# Designing a minibinder against the thioester hydrolase YbgC

An exposed β-strand edge needs a partner whose backbone can meet its hydrogen bonds, whereas aromatic and aliphatic side chains need a closely fitting nonpolar cover. This site on the acyl-CoA thioester hydrolase YbgC from Alphaproteobacteria presented both, along with loops bearing polar groups, and a 63-residue binder had to accommodate them together. All structures and outcomes here were computed predictions, untested by experiment.

Target sequence: MTHRLPIRVYYEDTDMAGIVYYANYLKFIERGRTEFVRELGVDQRQLKEDEGIVFAVRHVDADYLGSAKFDDMLSVETTIETITGVRLVFRQDVRRDGDLLFTALVTIVAINEAGAPARLPANIRRKLH

Starting binder: SSELYMRAKLDAEQLFAYLKASEEFKREFNASSPEESRRAQAFAILAFGKAFGFEVEIFERER

A model of the two together, with the target as the first chain:
Amino acid sequence: MTHRLPIRVYYEDTDMAGIVYYANYLKFIERGRTEFVRELGVDQRQLKEDEGIVFAVRHVDADYLGSAKFDDMLSVETTIETITGVRLVFRQDVRRDGDLLFTALVTIVAINEAGAPARLPANIRRKLH
Amino acid sequence: SSELYMRAKLDAEQLFAYLKASEEFKREFNASSPEESRRAQAFAILAFGKAFGFEVEIFERER
Repeated sequence: MTHRLPIRVYYEDTDMAGIVYYANYLKFIERGRTEFVRELGVDQRQLKEDEGIVFAVRHVDADYLGSAKFDDMLSVETTIETITGVRLVFRQDVRRDGDLLFTALVTIVAINEAGAPARLPANIRRKLH
Repeated sequence: SSELYMRAKLDAEQLFAYLKASEEFKREFNASSPEESRRAQAFAILAFGKAFGFEVEIFERER
């Protein structure tokens, strides 16, 4: 199951040369993860309020393979690489017209109010199966 | 010309530091050509890696 989020590059995303700042890829893929998790049926605001659980990024392995520029239409493509009871690893690619510009493995953990690992929501765990 | 690719590995604290520092970098950096931009951004992430202790590798993609 691949989630796709279209993102248009605006000048606010770029330097004066019209090239997207490298750190902005990480912001684009965060939006992709948020929307994918929403489509899986997880309301993150409600999860925090009801159970005190939030998702935190624990680790990112990222490859910067190409430049995005002003007015590009990007596709942020998110798949689940692995799931355990407390950990979720996403594969996230940013493409322009099929060309891979950025790829990352993002490790997410669910944490409770004490900052300790918590169980992933059941509707996320069920998507493995 | 050869294509220059970057690989970075960040934990949670390093990711936060990188994102925060990159916002400050945006205010200070404004290359006028795409080639200058790509070189400056590669230099910046290497410098952030050294400053914040995260691994950054440069590699050449095979065609």

In the starting model, the binder's first strand paired with the target between Arg58 and Tyr64. Its two helices and their connecting loop covered the target surface around Asp15, Tyr21, Tyr22 and Leu26. Each variant was made from the current lead, initially this design, and compared with it. Substitutions always refer to the binder.

1. The first variant was Arg7Lys/Phe29Val/Gln41Val/Phe59Arg. Arg7 had formed a salt bridge with target Asp63, Phe29 had covered target Asp15 and Tyr21, and Phe59 had touched target Leu65. Gln41 had hydrogen-bonded to the target backbone at Val20 and Tyr22. The predicted effect was strongly negative, and no reliable pose emerged. Lost aromatic packing and lost hydrogen bonds could both have contributed.

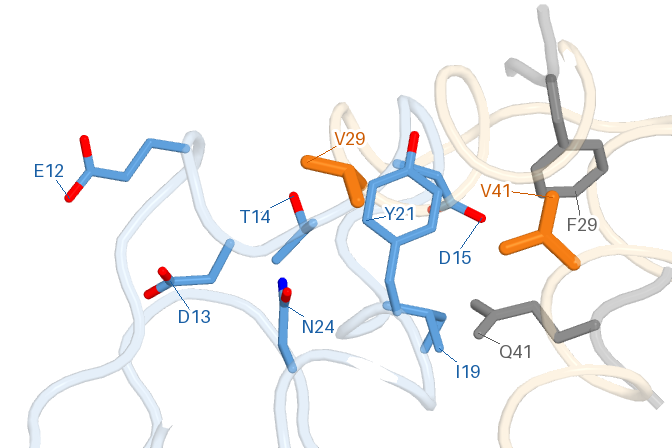
Gln41Val and Phe29Val are overlaid on the lead's pose near target Asp15, Ile19 and Tyr21, with old side chains gray, new ones orange and target residues blue. Here and below, any dashes link polar atoms that lie close in one sampled model; the description keeps to bonds found in a majority of the models.

2. Leu10Thr/Gln41Y­PLACE

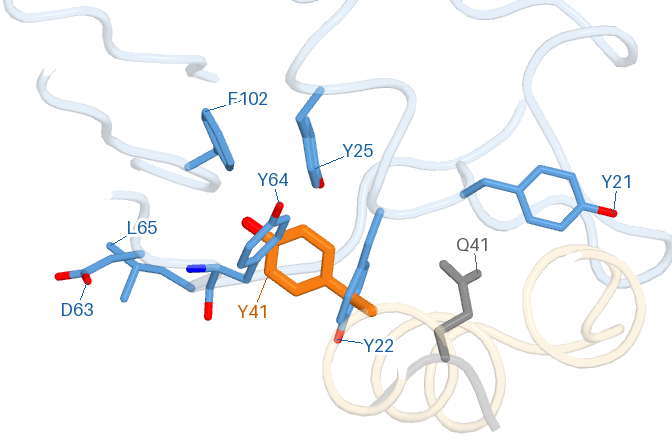
Gln41Tyr is overlaid on the lead's pose near target Tyr21, Tyr22 and Tyr64.

3. Before Ala12Met/Lys26Leu, Ala12 had paired with the backbone of target Arg58, while Lys26 had rested on target Tyr21 and hydrogen-bonded to target Asn24. The predicted effect was negative. Leu26 still touched target Tyr21, but both positions lost their hydrogen bonds, which probably outweighed some added packing elsewhere.

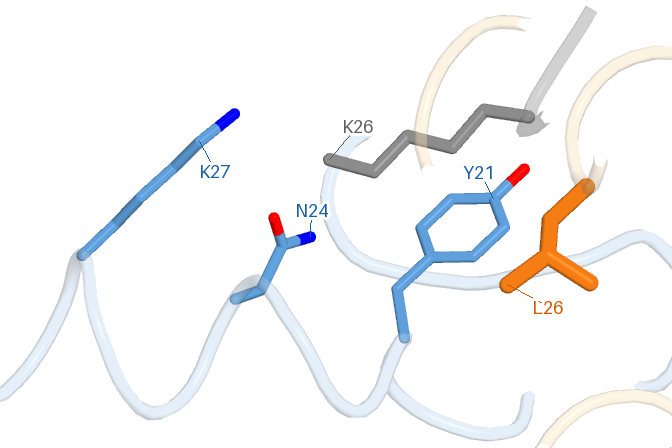
Lys26Leu is shown with target Tyr21, Asn24 and Lys27.

4. In Tyr18Phe/Ser22Ala/Glu24Lys/Ala51Glu, only Tyr18 had been firmly engaged, lying against target Ala23 and Leu26 and bonding to the former's backbone. The predicted effect was neutral, and the lead was retained. Phe18 preserved the packing without the hydrogen bond, suggesting that the hydroxyl was dispensable here.

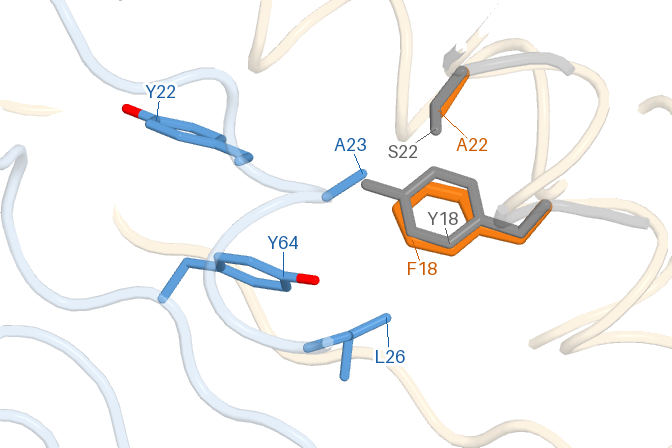
Tyr18Phe and Ser22Ala appear with target Ala23, Leu26 and Tyr64.

5. Arg7Lys/Ala8Arg/Ala31Lys/Arg61Leu replaced the partner of target Asp63, the peripheral Arg61, and alanines whose backbones had bonded to target Ala62 and Ala17, respectively. A large negative effect was predicted, with no dependable placement. Long cationic side chains may have fitted poorly where the backbones met.

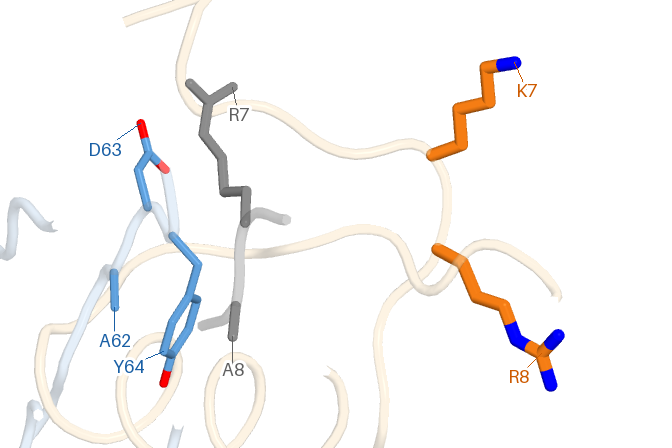
Ala8Arg and Arg7Lys are overlaid on the lead's pose beside target Ala62, Asp63 and Tyr64.

6. Tyr5Glu/Tyr18Phe/Asn30Arg/Gln41Leu altered residues that had contacted target Leu65, Ala23, Met16 and Tyr22, respectively. The predicted effect was sharply negative, leaving the pose uncertain. Phe18 had been tolerated earlier, so suspicion fell on the others, including another loss of the Gln41 amide.

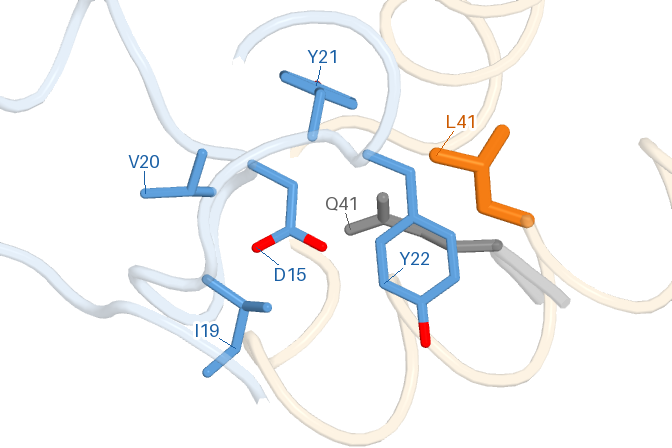
Gln41Leu is overlaid on the lead's pose near target Val20, Tyr21 and Tyr22.

7. Ala8Leu/Leu10Asp/Asp11Glu/Ala12Gln rewrote the segment paired with the target backbone from Arg58 to Ala62. Its predicted effect was strongly negative, and the complex could not be modelled reliably. Aspartate is a poor strand former and may have disturbed the pairing, although its contribution was not isolated.

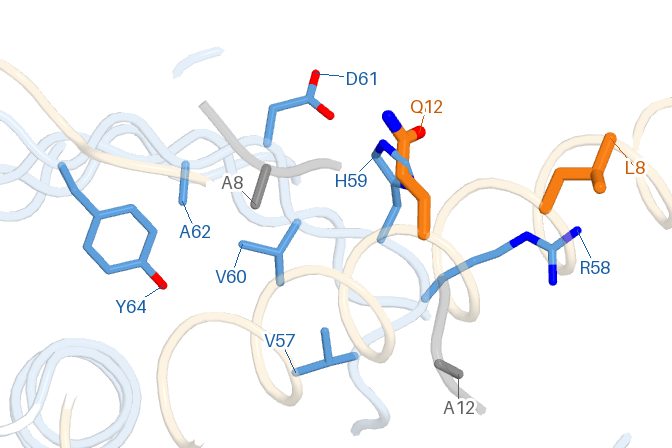
Ala8Leu and Ala12Gln are overlaid on the lead's pose along target Arg58, Val60 and Ala62.

8. Met6Phe/Lys9Met/Leu10Ile/Ala12Asp changed residues that had contacted target Tyr64, Asp61, Val60 and Arg58, respectively. The prediction showed a negative effect. Backbone pairing survived and Phe6 also reached target Tyr22, but Met9 only grazed target Asp61. Removing a positive charge beside that carboxylate was one possible cost.

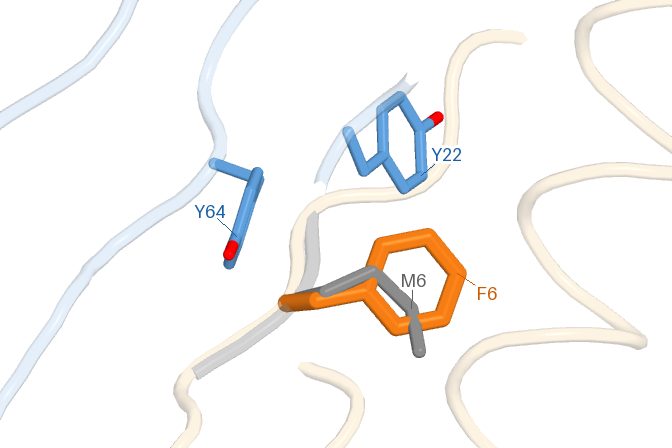
Met6Phe is shown with target Tyr22 and Tyr64.

9. In Arg7Gln/Leu10Ala/Phe25Tyr/Arg38Leu, the original residues had met target Asp63, Val60, Tyr21 and Ser67, respectively. The predicted effect was negative and large. Without a trustworthy pose, the lost salt bridge and the smaller side chain at position 10 remained only candidate explanations.

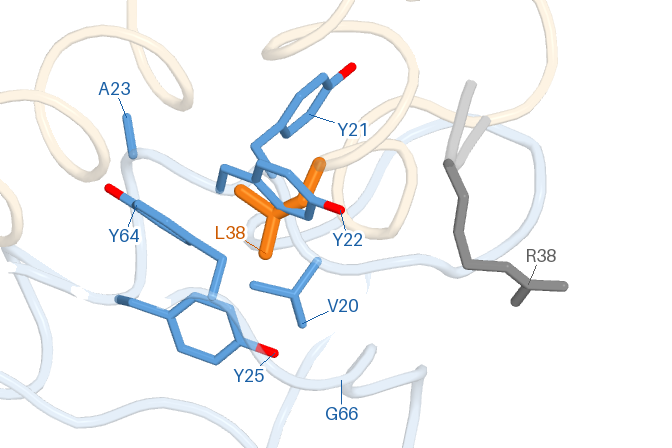
Arg38Leu is overlaid on the lead's pose near target Tyr22, Tyr64 and Gly66.

10. Leu15Ile/Lys26Arg/Phe29Ala/Phe59Thr replaced a leucine against target Val57, two neighbors of target Tyr21, and a ring against target Leu65. The predicted effect was negative. Ile15 shifted to target Val60 and Arg26 bonded to the backbone of target Glu12, but Ala29 and Thr59 made little or no contact. Removing the rings plausibly outweighed any gains.

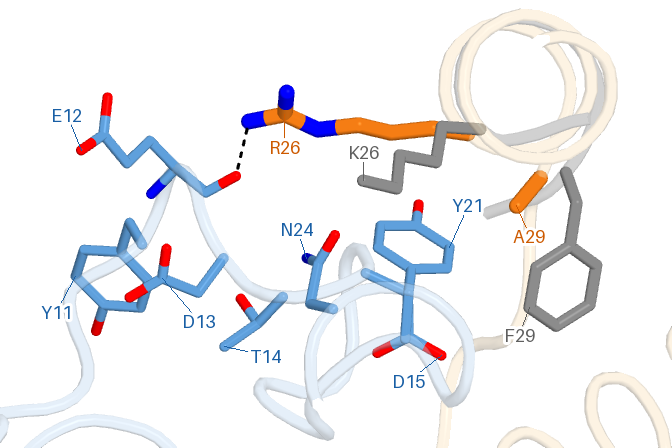
Lys26Arg and Phe29Ala appear with target Glu12, Asp15 and Tyr21.

11. Tyr18Ile/Ser37Val changed the ring against target Ala23 and Leu26, together with a serine that had bonded to target Asp15 and touched target Ile19. A strongly negative effect was predicted, with no reliable pose. Either lost ring packing or a carboxylate deprived of its hydroxyl partner could have been responsible.

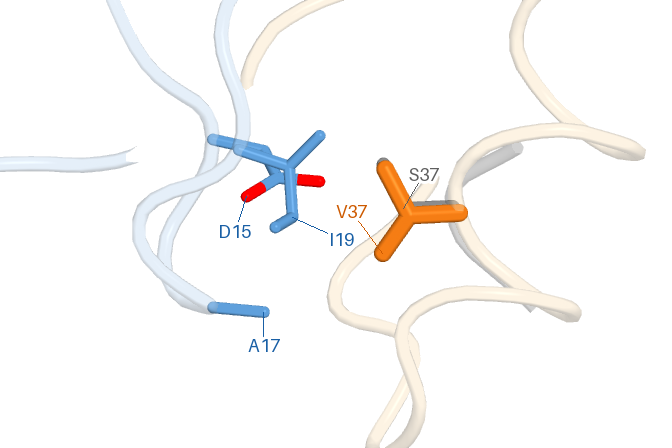
Ser37Val is shown with target Asp15, Ala17 and Ile19.

12. Arg7Asn/Tyr18Ile combined the same ring removal with replacement of the salt bridge to target Asp63. The predicted effect was neutral, so the lead stayed. Asn7 hydrogen-bonded to target Asp61, Ala62 and Asp63, and binder Glu3 reached target Ser67, while Ile18 made scant contact. This implicated Ser37Val in the preceding variant, although the new bonds might have masked a cost of Ile18.

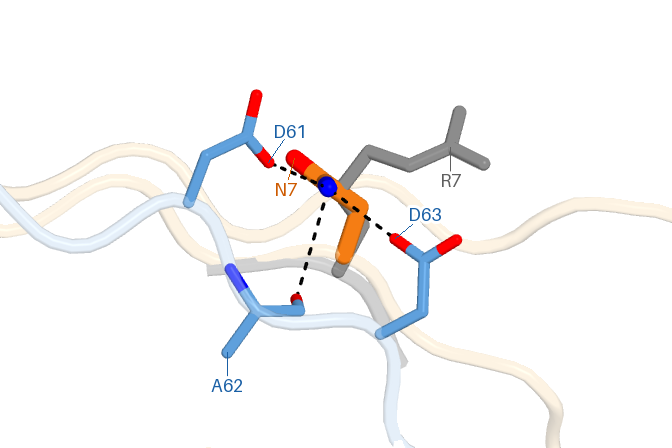
Arg7Asn appears beside target Asp61, Ala62 and Asp63.

13. Lys26Asn/Asn30Leu replaced the hydrogen-bond partners of target Asn24 and the target Met16 backbone. Essentially no effect was predicted, and neither substitution was kept. Asn26 lay against target Tyr21 with a backbone hydrogen bond, and Leu30 still covered target Met16. The original bonds thus appeared replaceable.

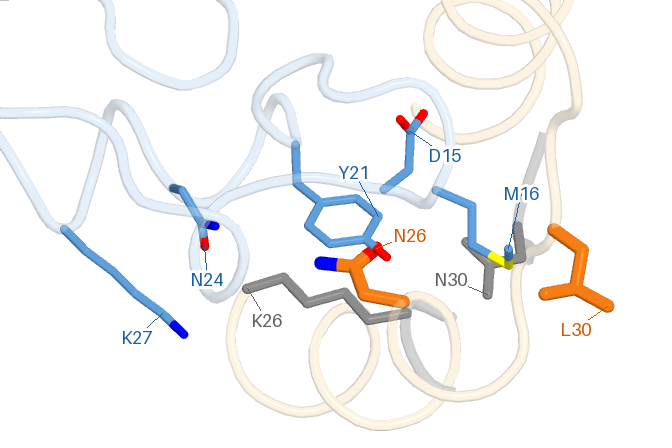
Lys26Asn and Asn30Leu are shown with target Met16, Tyr21 and Asn24.

14. Lys9Phe/Ala31Trp placed aromatic rings where Lys9 had touched target Asp61 and Ala31 had paired with target Ala17. The predicted effect was strongly negative, and the binder's placement became uncertain. A ring probably suited the acidic neighbor poorly, or tryptophan crowded the loop.

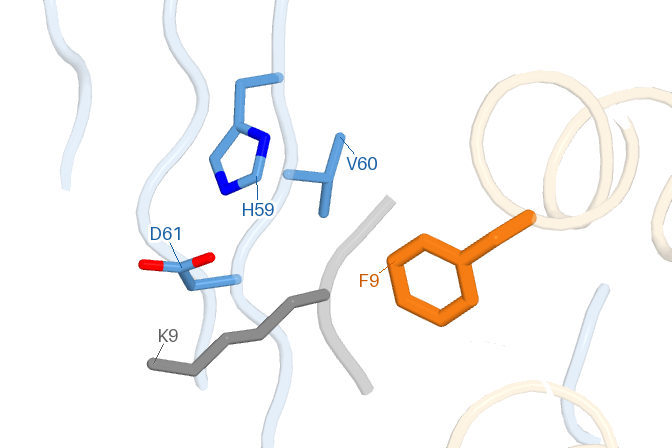
Lys9Phe is overlaid on the lead's pose near target His59, Val60 and Asp61.

15. Ala12Trp/Lys26Trp enlarged the residues contacting target Arg58 and Tyr21. The result was a large negative predicted effect, without a dependable pose. As in variant 3, bulk at position 12 may have hindered backbone pairing, but position 26 had changed both times.

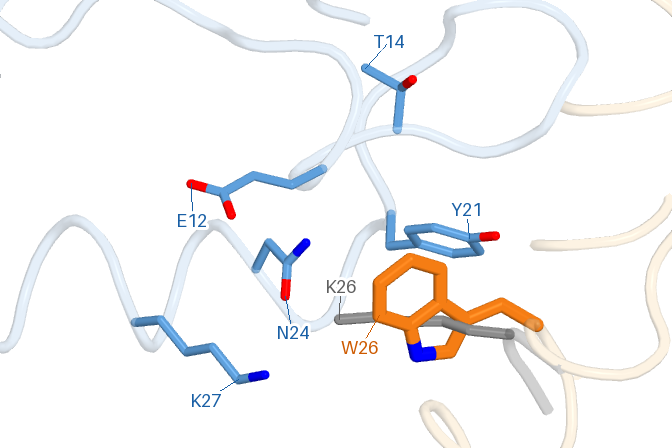
Lys26Trp appears with target Glu12, Tyr21 and Asn24.

16. In Ala8Val/Leu15Ile, the alanine had offered only backbone bonding to target Ala62, and the leucine had touched target Val57. The predicted effect was strongly positive, and this variant became the current lead. Val8 kept the pairing and packed against target Ala62 and Tyr64, while Ile15 spanned target Val57 and Val60. Binder Tyr18 also gained a hydrogen bond to target Tyr64. Valine favors strands, and both β-branched residues probably improved the nonpolar fit, though neither was tested alone.

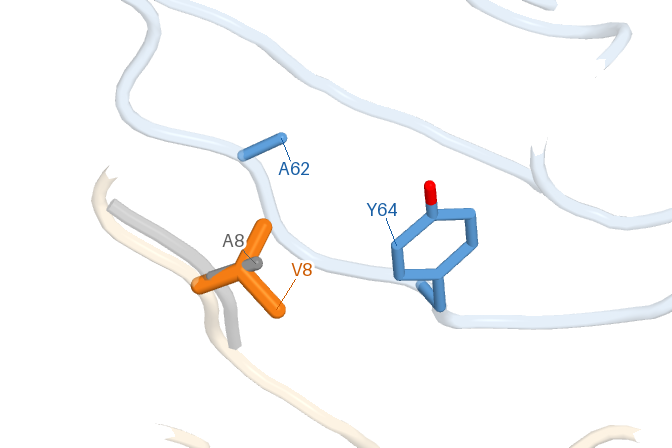
Ala8Val is shown with target Ala62 and Tyr64.

17. Next came Ser22Met/Phe25Val/Lys26Arg/Glu55Ser. In the new lead, Ser22 had grazed target Tyr21 and Ala23, and Glu55 had made no steady contact. Phe25 and Lys26 had rested on target Tyr21, with Lys26 also bonding to the target Glu12 backbone. The predicted effect was negative. Met22 and Arg26 both packed against target Tyr21, but Val25 lost contact, and binder Glu23 lost its salt bridge to target Lys27. These losses may have exceeded the gain.

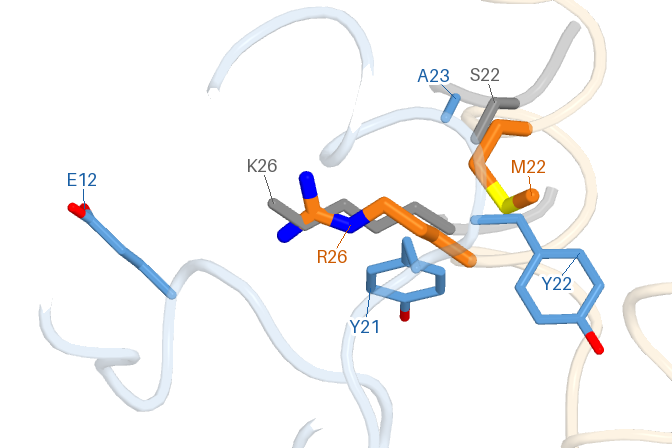
Lys26Arg and Ser22Met appear with target Glu12, Tyr21 and Ala23.

18. Lys26Arg/Gln41Leu changed two residues that had touched target Tyr21 and bonded to the target backbone. A strongly negative effect was predicted, and no reliable pose remained. Because Arg26 had permitted a defined complex in variants 10 and 17, loss of the Gln41 amide was the likelier cause.

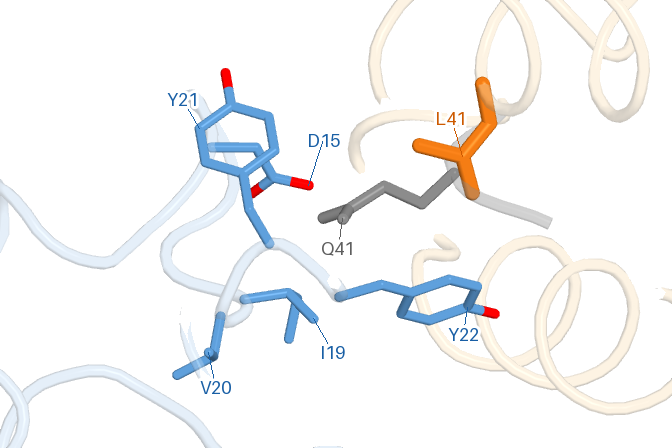
Gln41Leu is overlaid on the lead's pose beside target Asp15, Val20 and Tyr22.

19. Leu4Val/Ser22Met/Lys26Arg/Ala31Pro replaced the lysine contacting target Glu12 and Tyr21, plus three residues that had made little or no contact in the current lead. The predicted effect was strongly positive, and all four substitutions were kept. Met22 covered target Tyr21 and Ala23, Arg26 preserved the lysine's contacts, and Pro31 packed against target Asp15 and Ala17. Val4 only brushed the target, but neighboring Glu3 bonded to target Ser67. Variant 17 had also contained Met22 and Arg26, so the difference plausibly lay in proline's packing and rigidity, in Val4, or in retaining Phe25 and Glu55.

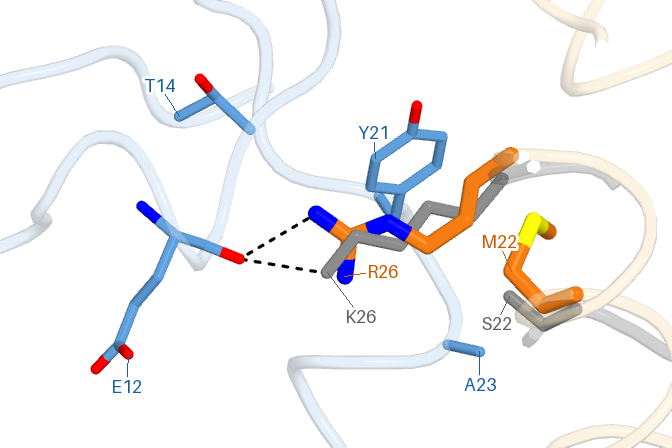
Lys26Arg and Ser22Met are shown with target Glu12, Thr14, Tyr21 and Ala23.

The best design was variant 19, which differed from the start by Leu4Val/Ala8Val/Leu15Ile/Ser22Met/Lys26Arg/Ala31Pro. It was predicted to be far better than the starting binder, and its interface was modelled with confidence.

Final binder: SSEVYMRVKLDAEQIFAYLKAMEEFRREFNPSSPEESRRAQAFAILAFGKAFGFEVEIFERER

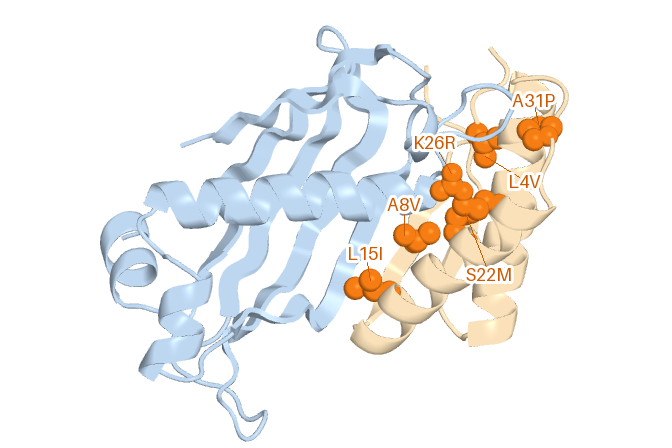
The final complex shows the target in pale blue and the binder in pale orange, with side chains that differ from the start as orange spheres.

Along the target strand from Arg58 to Tyr64, the predictions favored intact backbone pairing supported by compact nonpolar side chains, notably binder Val8 and Ile15 together. They favored keeping binder Lys9, Leu10 and the small Ala12, although these were changed only in combinations. Binder position 7 accepted arginine or, in one variant, a hydrogen-bonding asparagine opposite target Asp63.

Around target Asp15, Tyr21 and Tyr22, the predictions favored the polar binder residues Gln41 and probably Ser37, surrounded by packing from Met22, Arg26, Phe29 and Pro31. Binder positions 18, 26 and 30 allowed some variation. The combinations to avoid were those that replaced Gln41 or Ser37 with hydrophobic residues, removed the Phe29 ring, or put large side chains at binder positions 8, 12 or 31.